# Designing a minibinder for a basic surface on a GIY-YIG domain

A protein surface rich in arginine and lysine is awkward to bind. These side chains are long, flexible and well hydrated, so a binder has to repay the cost of ordering them and displacing their water. The target here, a GIY-YIG domain-containing protein, presents such a surface, with a few hydrophobic residues among the charges. All structures and outcomes below are computed predictions, and none has been tested by experiment.

Target sequence: MAAAKKPKWWVYVLRCADGTLYTGVTTDVPRRLAQHNAGTAAKYTRSRGPVEVVHTEPAKGRGPALRREAAIKKLPRADKLALVARRAA

Starting binder, 82 residues: SAREEIDRIAELGPSEEAERLLADLERRARSPELRRLVRRLRRRVRRARRRGEEEWSDAIMDLFNELRDALANGMSVAPPDQ

Backbone model:
């Protein structure tokens, strides 16, 4: 019997203080958000804090998460904003 | 392409094959900066393997992203042998 039905991987989008969006993947969104706001994560967000999570999506594994992250990064800004506005299904 | 190789390695997860492919990328890096970045990633992957880790840590994911950024900014690797 599967004790944990939670997805191991998440794709997330942050809104930075300057209004830009950052896309990433992690196994623990609260932990990763704290790292971003503590300045111990990606250089991009370090100079653009504070950041907030504006979108999350579960993924069925490492591969699917990475492919979804890449797809979101390739979206035009308008499409990223539409994604963020929809609230994850 | 080098970006496709990096993406494949990231999908493999901690494994002997991932480490081998990173060693090959390190050898083919055309700049000292790119070579150092690949070496850092390879050393962390080796450590993760020795510890039995099954998923990439956030620190390793950051290094994959730095590597992708370096390639997007024009750094390159030589083609694979053959």
């Amino acid at each position: 019997m599967a004790a944990a039905k939670k997805p191991k991987w998440w794709v997330y989008v942050l809104r930075c203080a300057d209004g830009t969006l950052y896309t990433g993947v992690t196994t623990d969104v609260p932990r990763r958000l704290a790292q971003h706001n503590a300045g111990t994560a990606a250089k991009y967000t370090r100079s653009r804090g504070p950041v907030e999570v504006v979108h999350t999506e579960p993924a069925k594994g490492r591969g699917p998460a990475l492919r979804r992250e890449a797809a979101i990064k390739k979206l035009p800004r308008a499409d990223k904003l539409a994604l963020v506005a929809r609230r994850a299904a | 392409s080098a970006r496709e190789e990096i993406d494949r390695i990231a999908e493999l997860g901690p494994s002997e094959e991932a480490e081998r492919l990173l060693a090959d990328l390190e050898r083919r890096a055309r700049s000292p900066e790119l070579r150092r970045l690949v070496r850092r990633l390879r050393r962390r992957v080796r450590r993760a393997r020795r510890r039995g880790e099954e998923e990439w840590s956030d620190a390793i994911m950051d290094l994959f992203n730095e590597l992708r950024d370096a390639l997007a900014n024009g750094m390159s690797v030589a083609p694979p042998d053959q």

The starting binder meets the target with helix 1, helix 4 and the loop leading into helix 4. Helix 1 and the loop converge on the target's Arg62, while helix 4 reaches the target's Trp9, Thr26, Arg31, Arg32 and Gln35. Each design is built on the best design so far and compared with it.

## The loop before helix 4

The E55R design looks like a far worse binder than the starting design in the prediction. The binder's Glu55 forms a salt bridge with the target's Arg62, and both packs against and hydrogen-bonds to the target's Trp9. With arginine, the model cannot place the binder reliably. Repulsion is a likely contributor, since a positive charge replaces the partner of another positive charge.

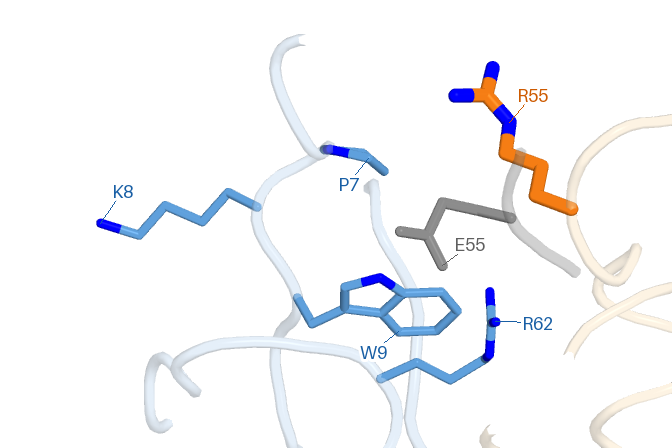
E55R beside the target's Pro7, Lys8, Trp9 and Arg62, with the old side chain in gray, the new one in orange and target residues in blue. Throughout, dashed lines are the polar contacts of just the one model drawn; the discussion ignores those that don't recur across predictions.

All told, the W56L design is predicted to bind more weakly. The binder's Trp56 lies against the target's Arg62, and a broad aromatic ring is generally a good surface for arginine. The leucine version has no dependable pose, so what the smaller side chain does here is uncertain. Tryptophan stays for now.

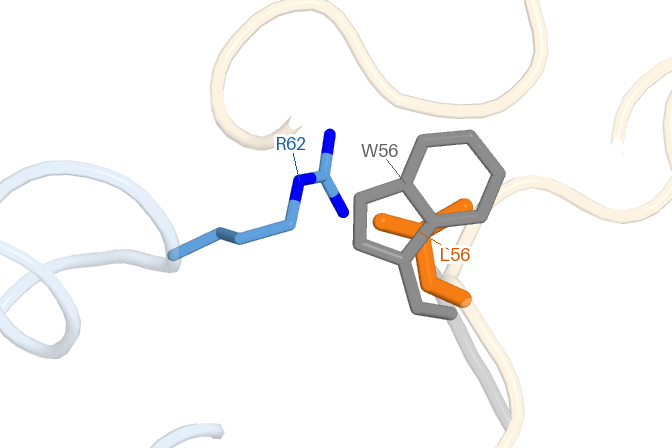
W56L next to the target's Arg62.

## Helices 1, 2 and 4 and the adjoining loop

The D24E design is modelled as about as good a binder as the starting design. Position 24 is in the binder's helix 2, and neither acid makes lasting contact with the target. Lengthening the side chain while keeping its charge has no evident effect, and the change is not kept.

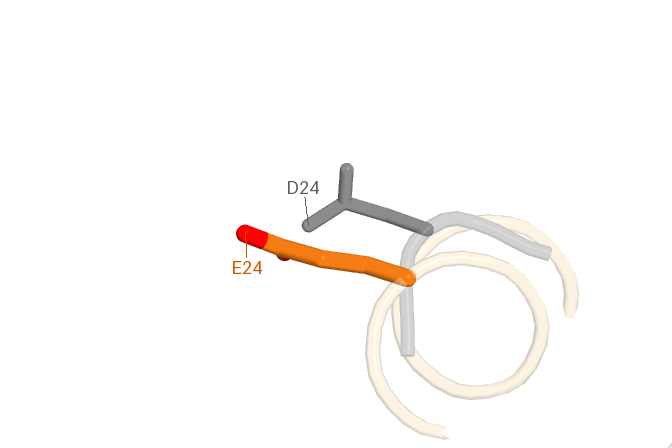
D24E, with no target residue near enough to be drawn.

D62Q greatly destabilizes the predicted complex. The binder's Asp62, in helix 4, forms a salt bridge with the target's Arg32. Glutamine can hydrogen-bond but carries no charge, and the design settles into no trustworthy arrangement. The charge pair probably helps to locate this helix, and aspartate is retained.

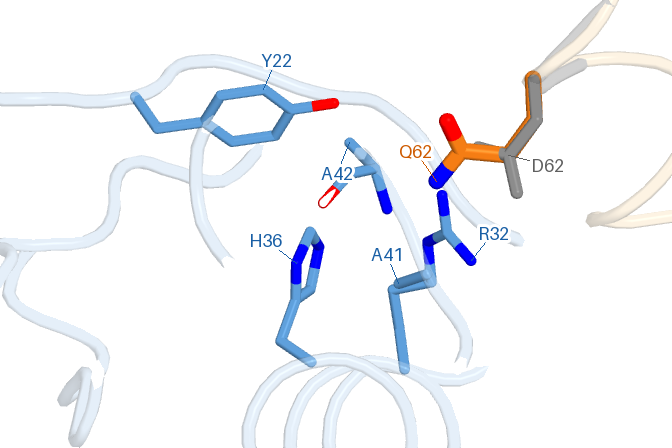
D62Q laid onto the earlier design's pose, near the target's Tyr22, Arg32, His36, Ala41 and Ala42.

As a result of R3A/W56L, predicted affinity decreases. The binder's Arg3, in helix 1, has no steady partner on the target, whereas its Trp56 rests on the target's Arg62. The new design's position is uncertain. W56L alone also weakens the prediction on this background, so the loss cannot be assigned to R3A. Neither change is carried forward from this design.

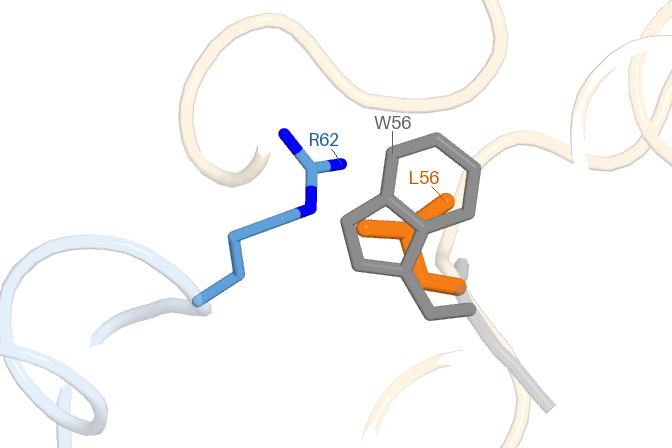
The W56L change of this pair, with the target's Arg62.

The L21R/N65G design looks like a better binder in the model, and becomes the best design so far. Position 21, in the binder's helix 2, stays clear of the target with either residue. In helix 4, Asn65 only grazes the target's Tyr22, Glu69 and Lys73, and Gly65 has similarly faint contact with the target's Leu66 and Glu69.

The larger differences lie elsewhere. The binder's Met61 gains packing on the target's Val25, and its Glu55 on the target's Arg62. The binder's Asp58 lets go of the target's Gln35, its Leu12 loses a backbone hydrogen bond to the target's Arg62, and its Arg3 comes near the like-charged target Lys74. Removing the side chain at 65 may let helix 4 settle differently, but the two changes arrive together and neither can take the credit.

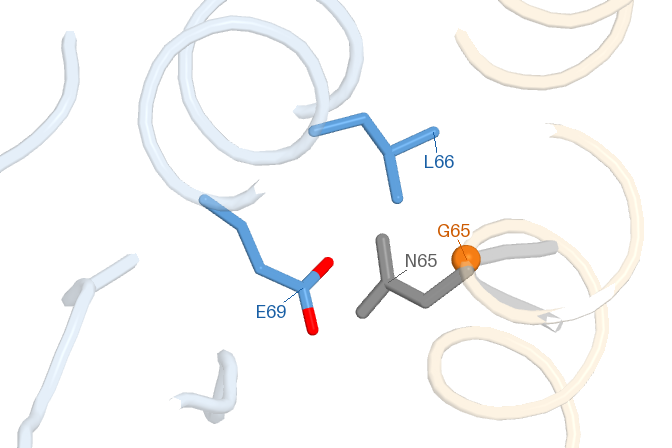
N65G near the target's Leu66 and Glu69, with the old binder laid onto the new pose.

Overall, the D7R design is expected to bind about the same as the best design so far. The binder's Asp7, in helix 1, hardly reaches the target's Leu66 and Arg67 at this stage. The longer arginine packs against both, and the pose shifts. Helix 1 gains backbone hydrogen bonds to the target's Arg62, while helix 4 loses its hydrogen bond to the target's Thr26 and its packing on the target's Val25. These effects appear to cancel, and Asp7 stays.

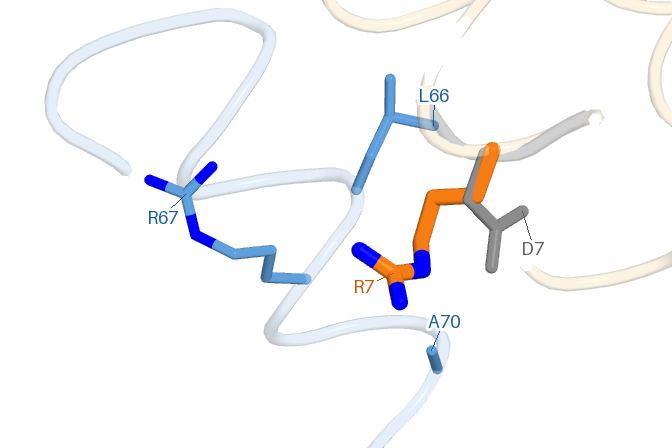
D7R beside the target's Leu66, Arg67 and Ala70, with the old binder laid onto the new pose.

## The loop and helix 3

Against this target, the E55H design is predicted to be a far worse binder. The binder's Glu55 now forms salt bridges with the target's Lys8 and Arg62, and packs on both of them and on the target's Trp9. Histidine leaves the binding geometry unresolved. Its ring is mostly uncharged at neutral pH, which plausibly makes it a poor replacement between two basic residues.

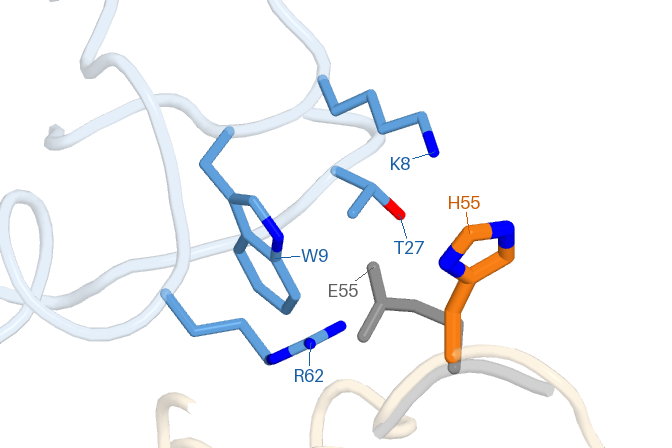
E55H among the target's Lys8, Trp9, Thr27 and Arg62.

L37R stabilizes the modelled complex and is carried forward. Position 37 lies in the binder's helix 3, and neither leucine nor arginine has sustained contact with the target. Elsewhere, the binder's Glu11 gains a hydrogen bond to the backbone of the target's Arg62, and the binder's Arg68 gains packing on the target's Arg67. The effect seems indirect, and the contacts do not show how it arises.

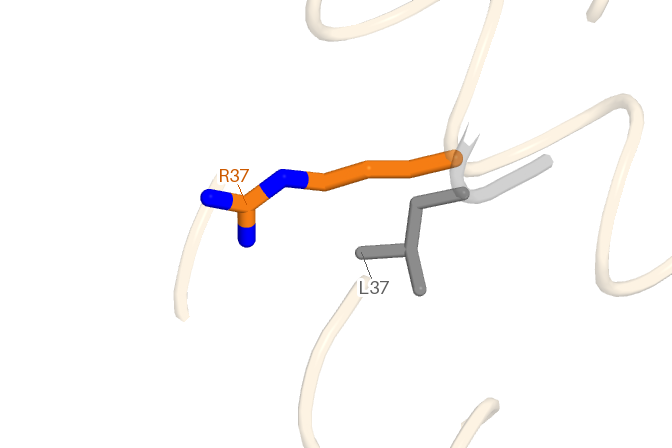
L37R, with no target residue close enough to appear.

With E55D, computed affinity decreases. The binder's Asp55 keeps the salt bridges to the target's Lys8 and Arg62 and the packing on the target's Lys8 and Trp9, so the contacts alone do not explain the loss. Aspartate is one methylene shorter than glutamate and may reach the same partners with poorer geometry. Glutamate remains.

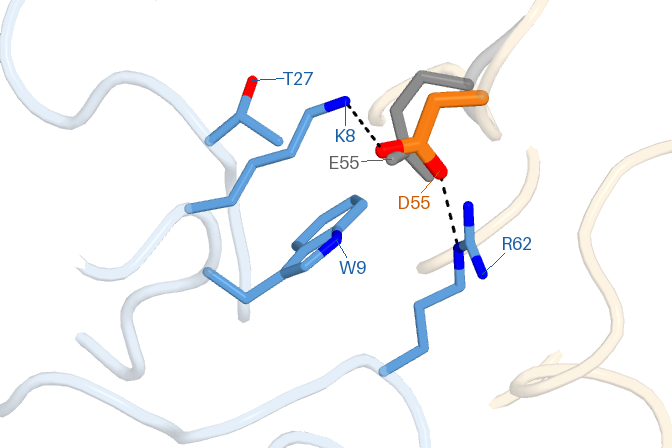
E55D with the target's Lys8, Trp9, Thr27 and Arg62.

The E55G design looks like a much worse binder in the prediction. Glycine removes both the charge that pairs with the target's Lys8 and Arg62 and the carbon chain that rests on the target's Trp9. It may also loosen the binder's loop. No convincing pose emerges, and the loss is larger than with aspartate, which points to the importance of the charge.

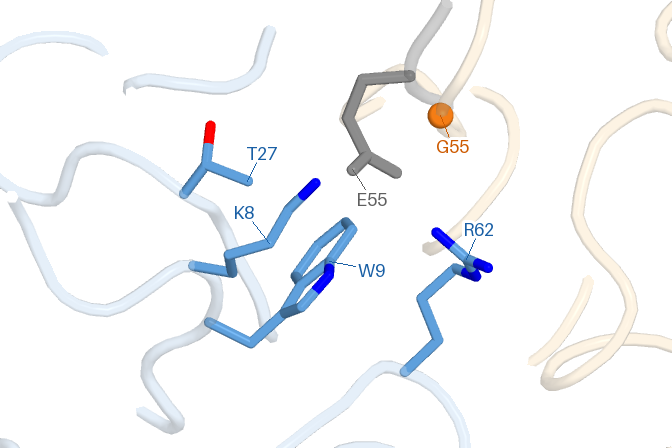
E55G in the vicinity of the target's Lys8, Trp9, Thr27 and Arg62.

All told, W56L, now made alongside L21R/N65G/L37R, is predicted to bind more strongly, and gives the new best design so far. The binder's Trp56 packs on the target's Trp9 and Arg62, whereas Leu56 packs only on the arginine. In helix 1, the binder's Ala10 gains a backbone hydrogen bond to the target's Arg62, and its Glu11 gains packing on the target's Arg62 and Gly63.

The same change is unfavorable on the starting background, so leucine is not simply the better residue. Perhaps a smaller side chain lets helix 1 close in only once the earlier changes have adjusted the interface.

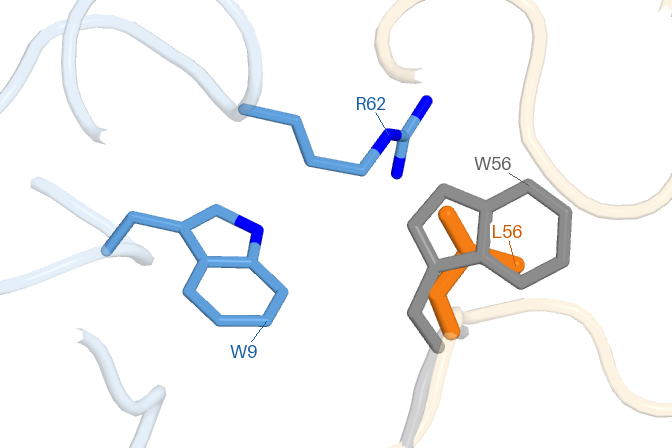
W56L beside the target's Trp9 and Arg62.

## Helices 1 and 4 around the target's Arg62 and Leu66

The A10Y design is modelled as a far worse binder than the best design so far. The binder's Ala10 hydrogen-bonds to the target's Arg62 through its backbone, which requires a close approach. With tyrosine, the model is unsure where the binder sits. The large ring may crowd this junction, and alanine is kept.

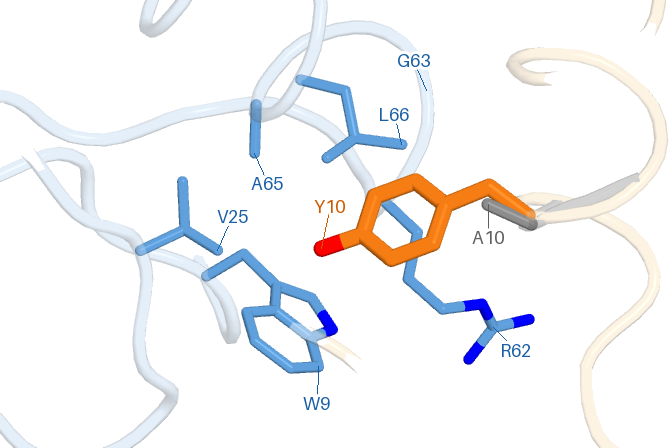
A10Y laid onto the earlier design's pose, among the target's Trp9, Val25, Arg62, Gly63, Ala65 and Leu66.

D7Q strongly destabilizes the computed complex. In this background the binder's Asp7 forms a salt bridge with the target's Arg67. Gln7 instead packs on the target's Leu66 and hydrogen-bonds to its backbone. The binder's Glu11 takes up a salt bridge with the target's Arg67, but loses its packing on the target's Arg62 and its hydrogen bond to that residue's backbone. The binder's Arg68 gains a salt bridge with the target's Glu69, yet the new contacts do not make up the loss.

Arginine is tolerated at position 7 in an earlier background, where the aspartate is scarcely engaged. Asp7 therefore seems to matter once it is placed to pair with the target's Arg67, and it stays.

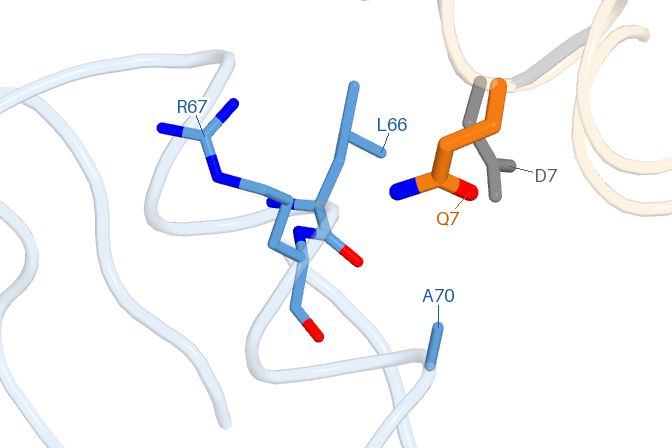
D7Q near the target's Leu66, Arg67 and Ala70, with the old binder laid onto the new pose.

Following F64L, predicted affinity holds roughly steady. Both phenylalanine and leucine at this position in the binder's helix 4 pack on the target's Leu66, suggesting that the contact does not require an aromatic ring. The binder's Ala10 gains packing on the target's Arg62, while its Glu11 loses packing and a hydrogen bond there. With no net benefit, Phe64 remains.

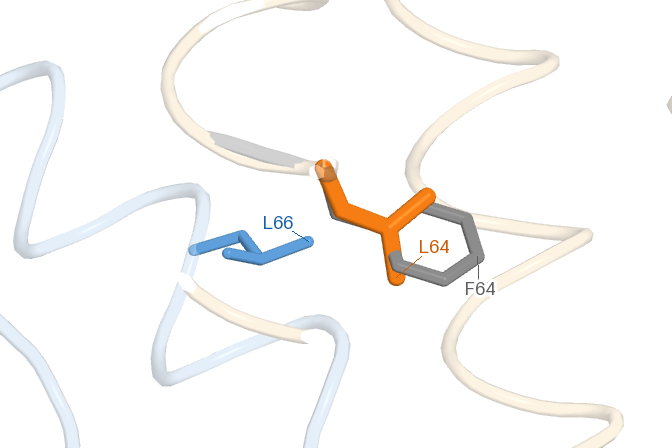
F64L against the target's Leu66.

The L12K design looks like neither a better nor a worse binder in the model. Either side chain at this position in the binder's helix 1 only brushes the target's Arg62, which may be why the added charge is tolerated. The binder's Asp58 gains a hydrogen bond to the backbone of the target's Thr27, and its Glu11 loses some of its hold on the target's Arg62. The change is not adopted.

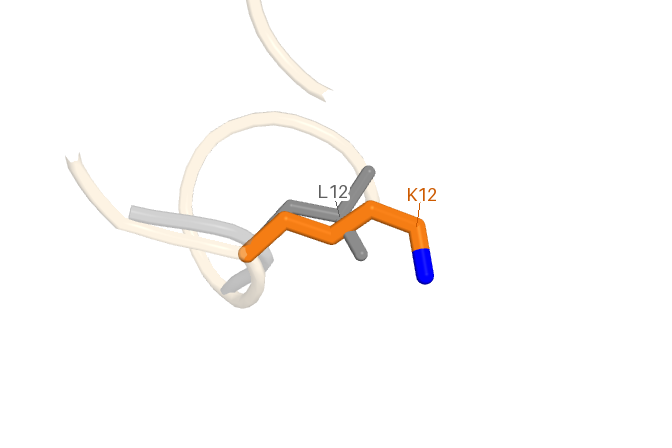
L12K, with no target residue within drawing range.

Taken together, A10L/E11D is predicted to bind far more weakly. The binder's Leu10 keeps the backbone hydrogen bond to the target's Arg62 and adds packing on the target's Arg62 and Leu66. However, where the binder's Glu11 packs on the target's Arg62 and Gly63 and hydrogen-bonds to their backbone, the shorter Asp11 makes only glancing contact with the arginine. In helix 4, Phe64 loses the target's Leu66 and Arg68 loses the target's Ala70. Extra bulk at 10, lost reach at 11 or both could be responsible, and neither change is kept.

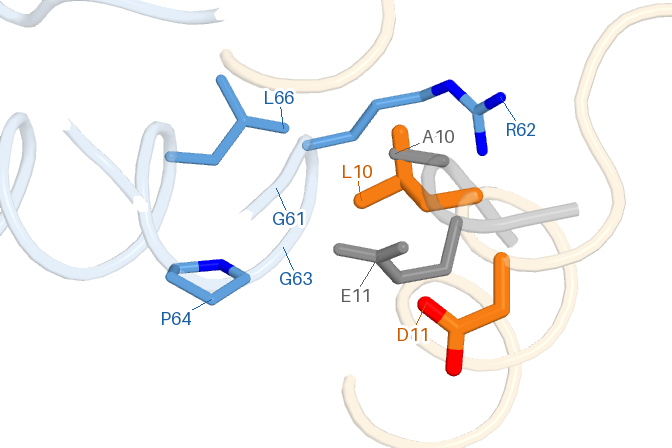
A10L/E11D along the target's Gly61, Arg62, Gly63, Pro64 and Leu66.

## The loop beside the target's Lys8 and Trp9

The E55Q design is expected to be a far worse binder than the best design so far. The binder's Glu55 forms salt bridges with the target's Lys8 and Arg62, and hydrogen-bonds to and packs on the target's Trp9. Gln55 gives these up for packing on the target's Pro7 and a hydrogen bond to the target's Arg62. Glutamine is nearly the same size and shape as glutamate, so this is the clearest sign that the position depends on negative charge.

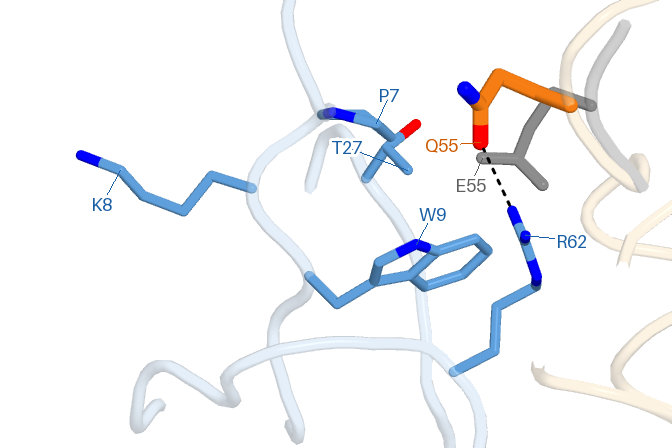
E55Q with the target's Pro7, Lys8, Trp9, Thr27 and Arg62.

## The whole interface

The best design overall carries L21R/L37R/W56L/N65G. It is predicted to bind far better than the starting design, and its interface is modelled with confidence.

Final sequence: SAREEIDRIAELGPSEEAERRLADLERRARSPELRRRVRRLRRRVRRARRRGEEELSDAIMDLFGELRDALANGMSVAPPDQ

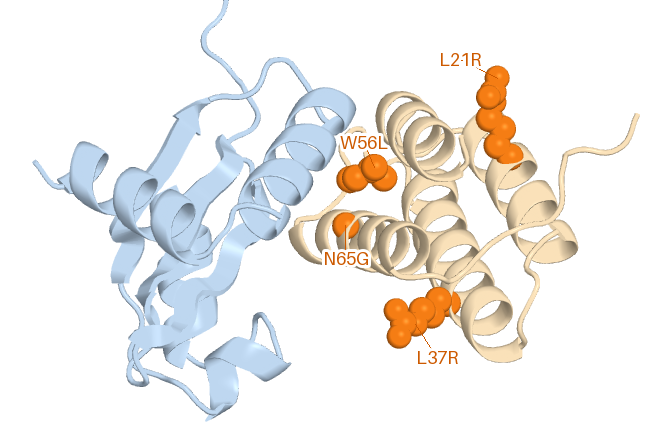
The final complex, with the target in pale blue, the binder in pale orange and the side chains that differ from the start as orange spheres.

The predictions favor a binder that surrounds the target's Arg62 and places acids against the basic residues around it. The best supported requirement is glutamate at binder position 55, reaching the target's Lys8, Trp9 and Arg62. Aspartate there costs something, and every non-acidic replacement tried costs much more. The binder's Asp62 is favored opposite the target's Arg32 and, in the final arrangement, its Asp7 opposite the target's Arg67. The binder's Asp58 and Asp69 pair with the target's Arg31 and Lys73, although neither is varied here.

In helix 1, the predictions favor a small residue at 10 together with glutamate at 11, close against the target's Arg62 and Gly63. Hydrophobic contact comes from the binder's Met61, also never varied, which covers the target's Trp9, Val25, Arg62 and Leu66, and from phenylalanine or leucine at 64. Leucine at 56 is favored only with Arg21, Arg37 and Gly65 already in the binder.

The changes to avoid, on these predictions, are neutral amides in place of paired acids, a shorter side chain at 55 and added bulk at 10. Extra contacts at one position are no assurance of better modelled binding, and a change is best judged again whenever the surrounding interface has moved.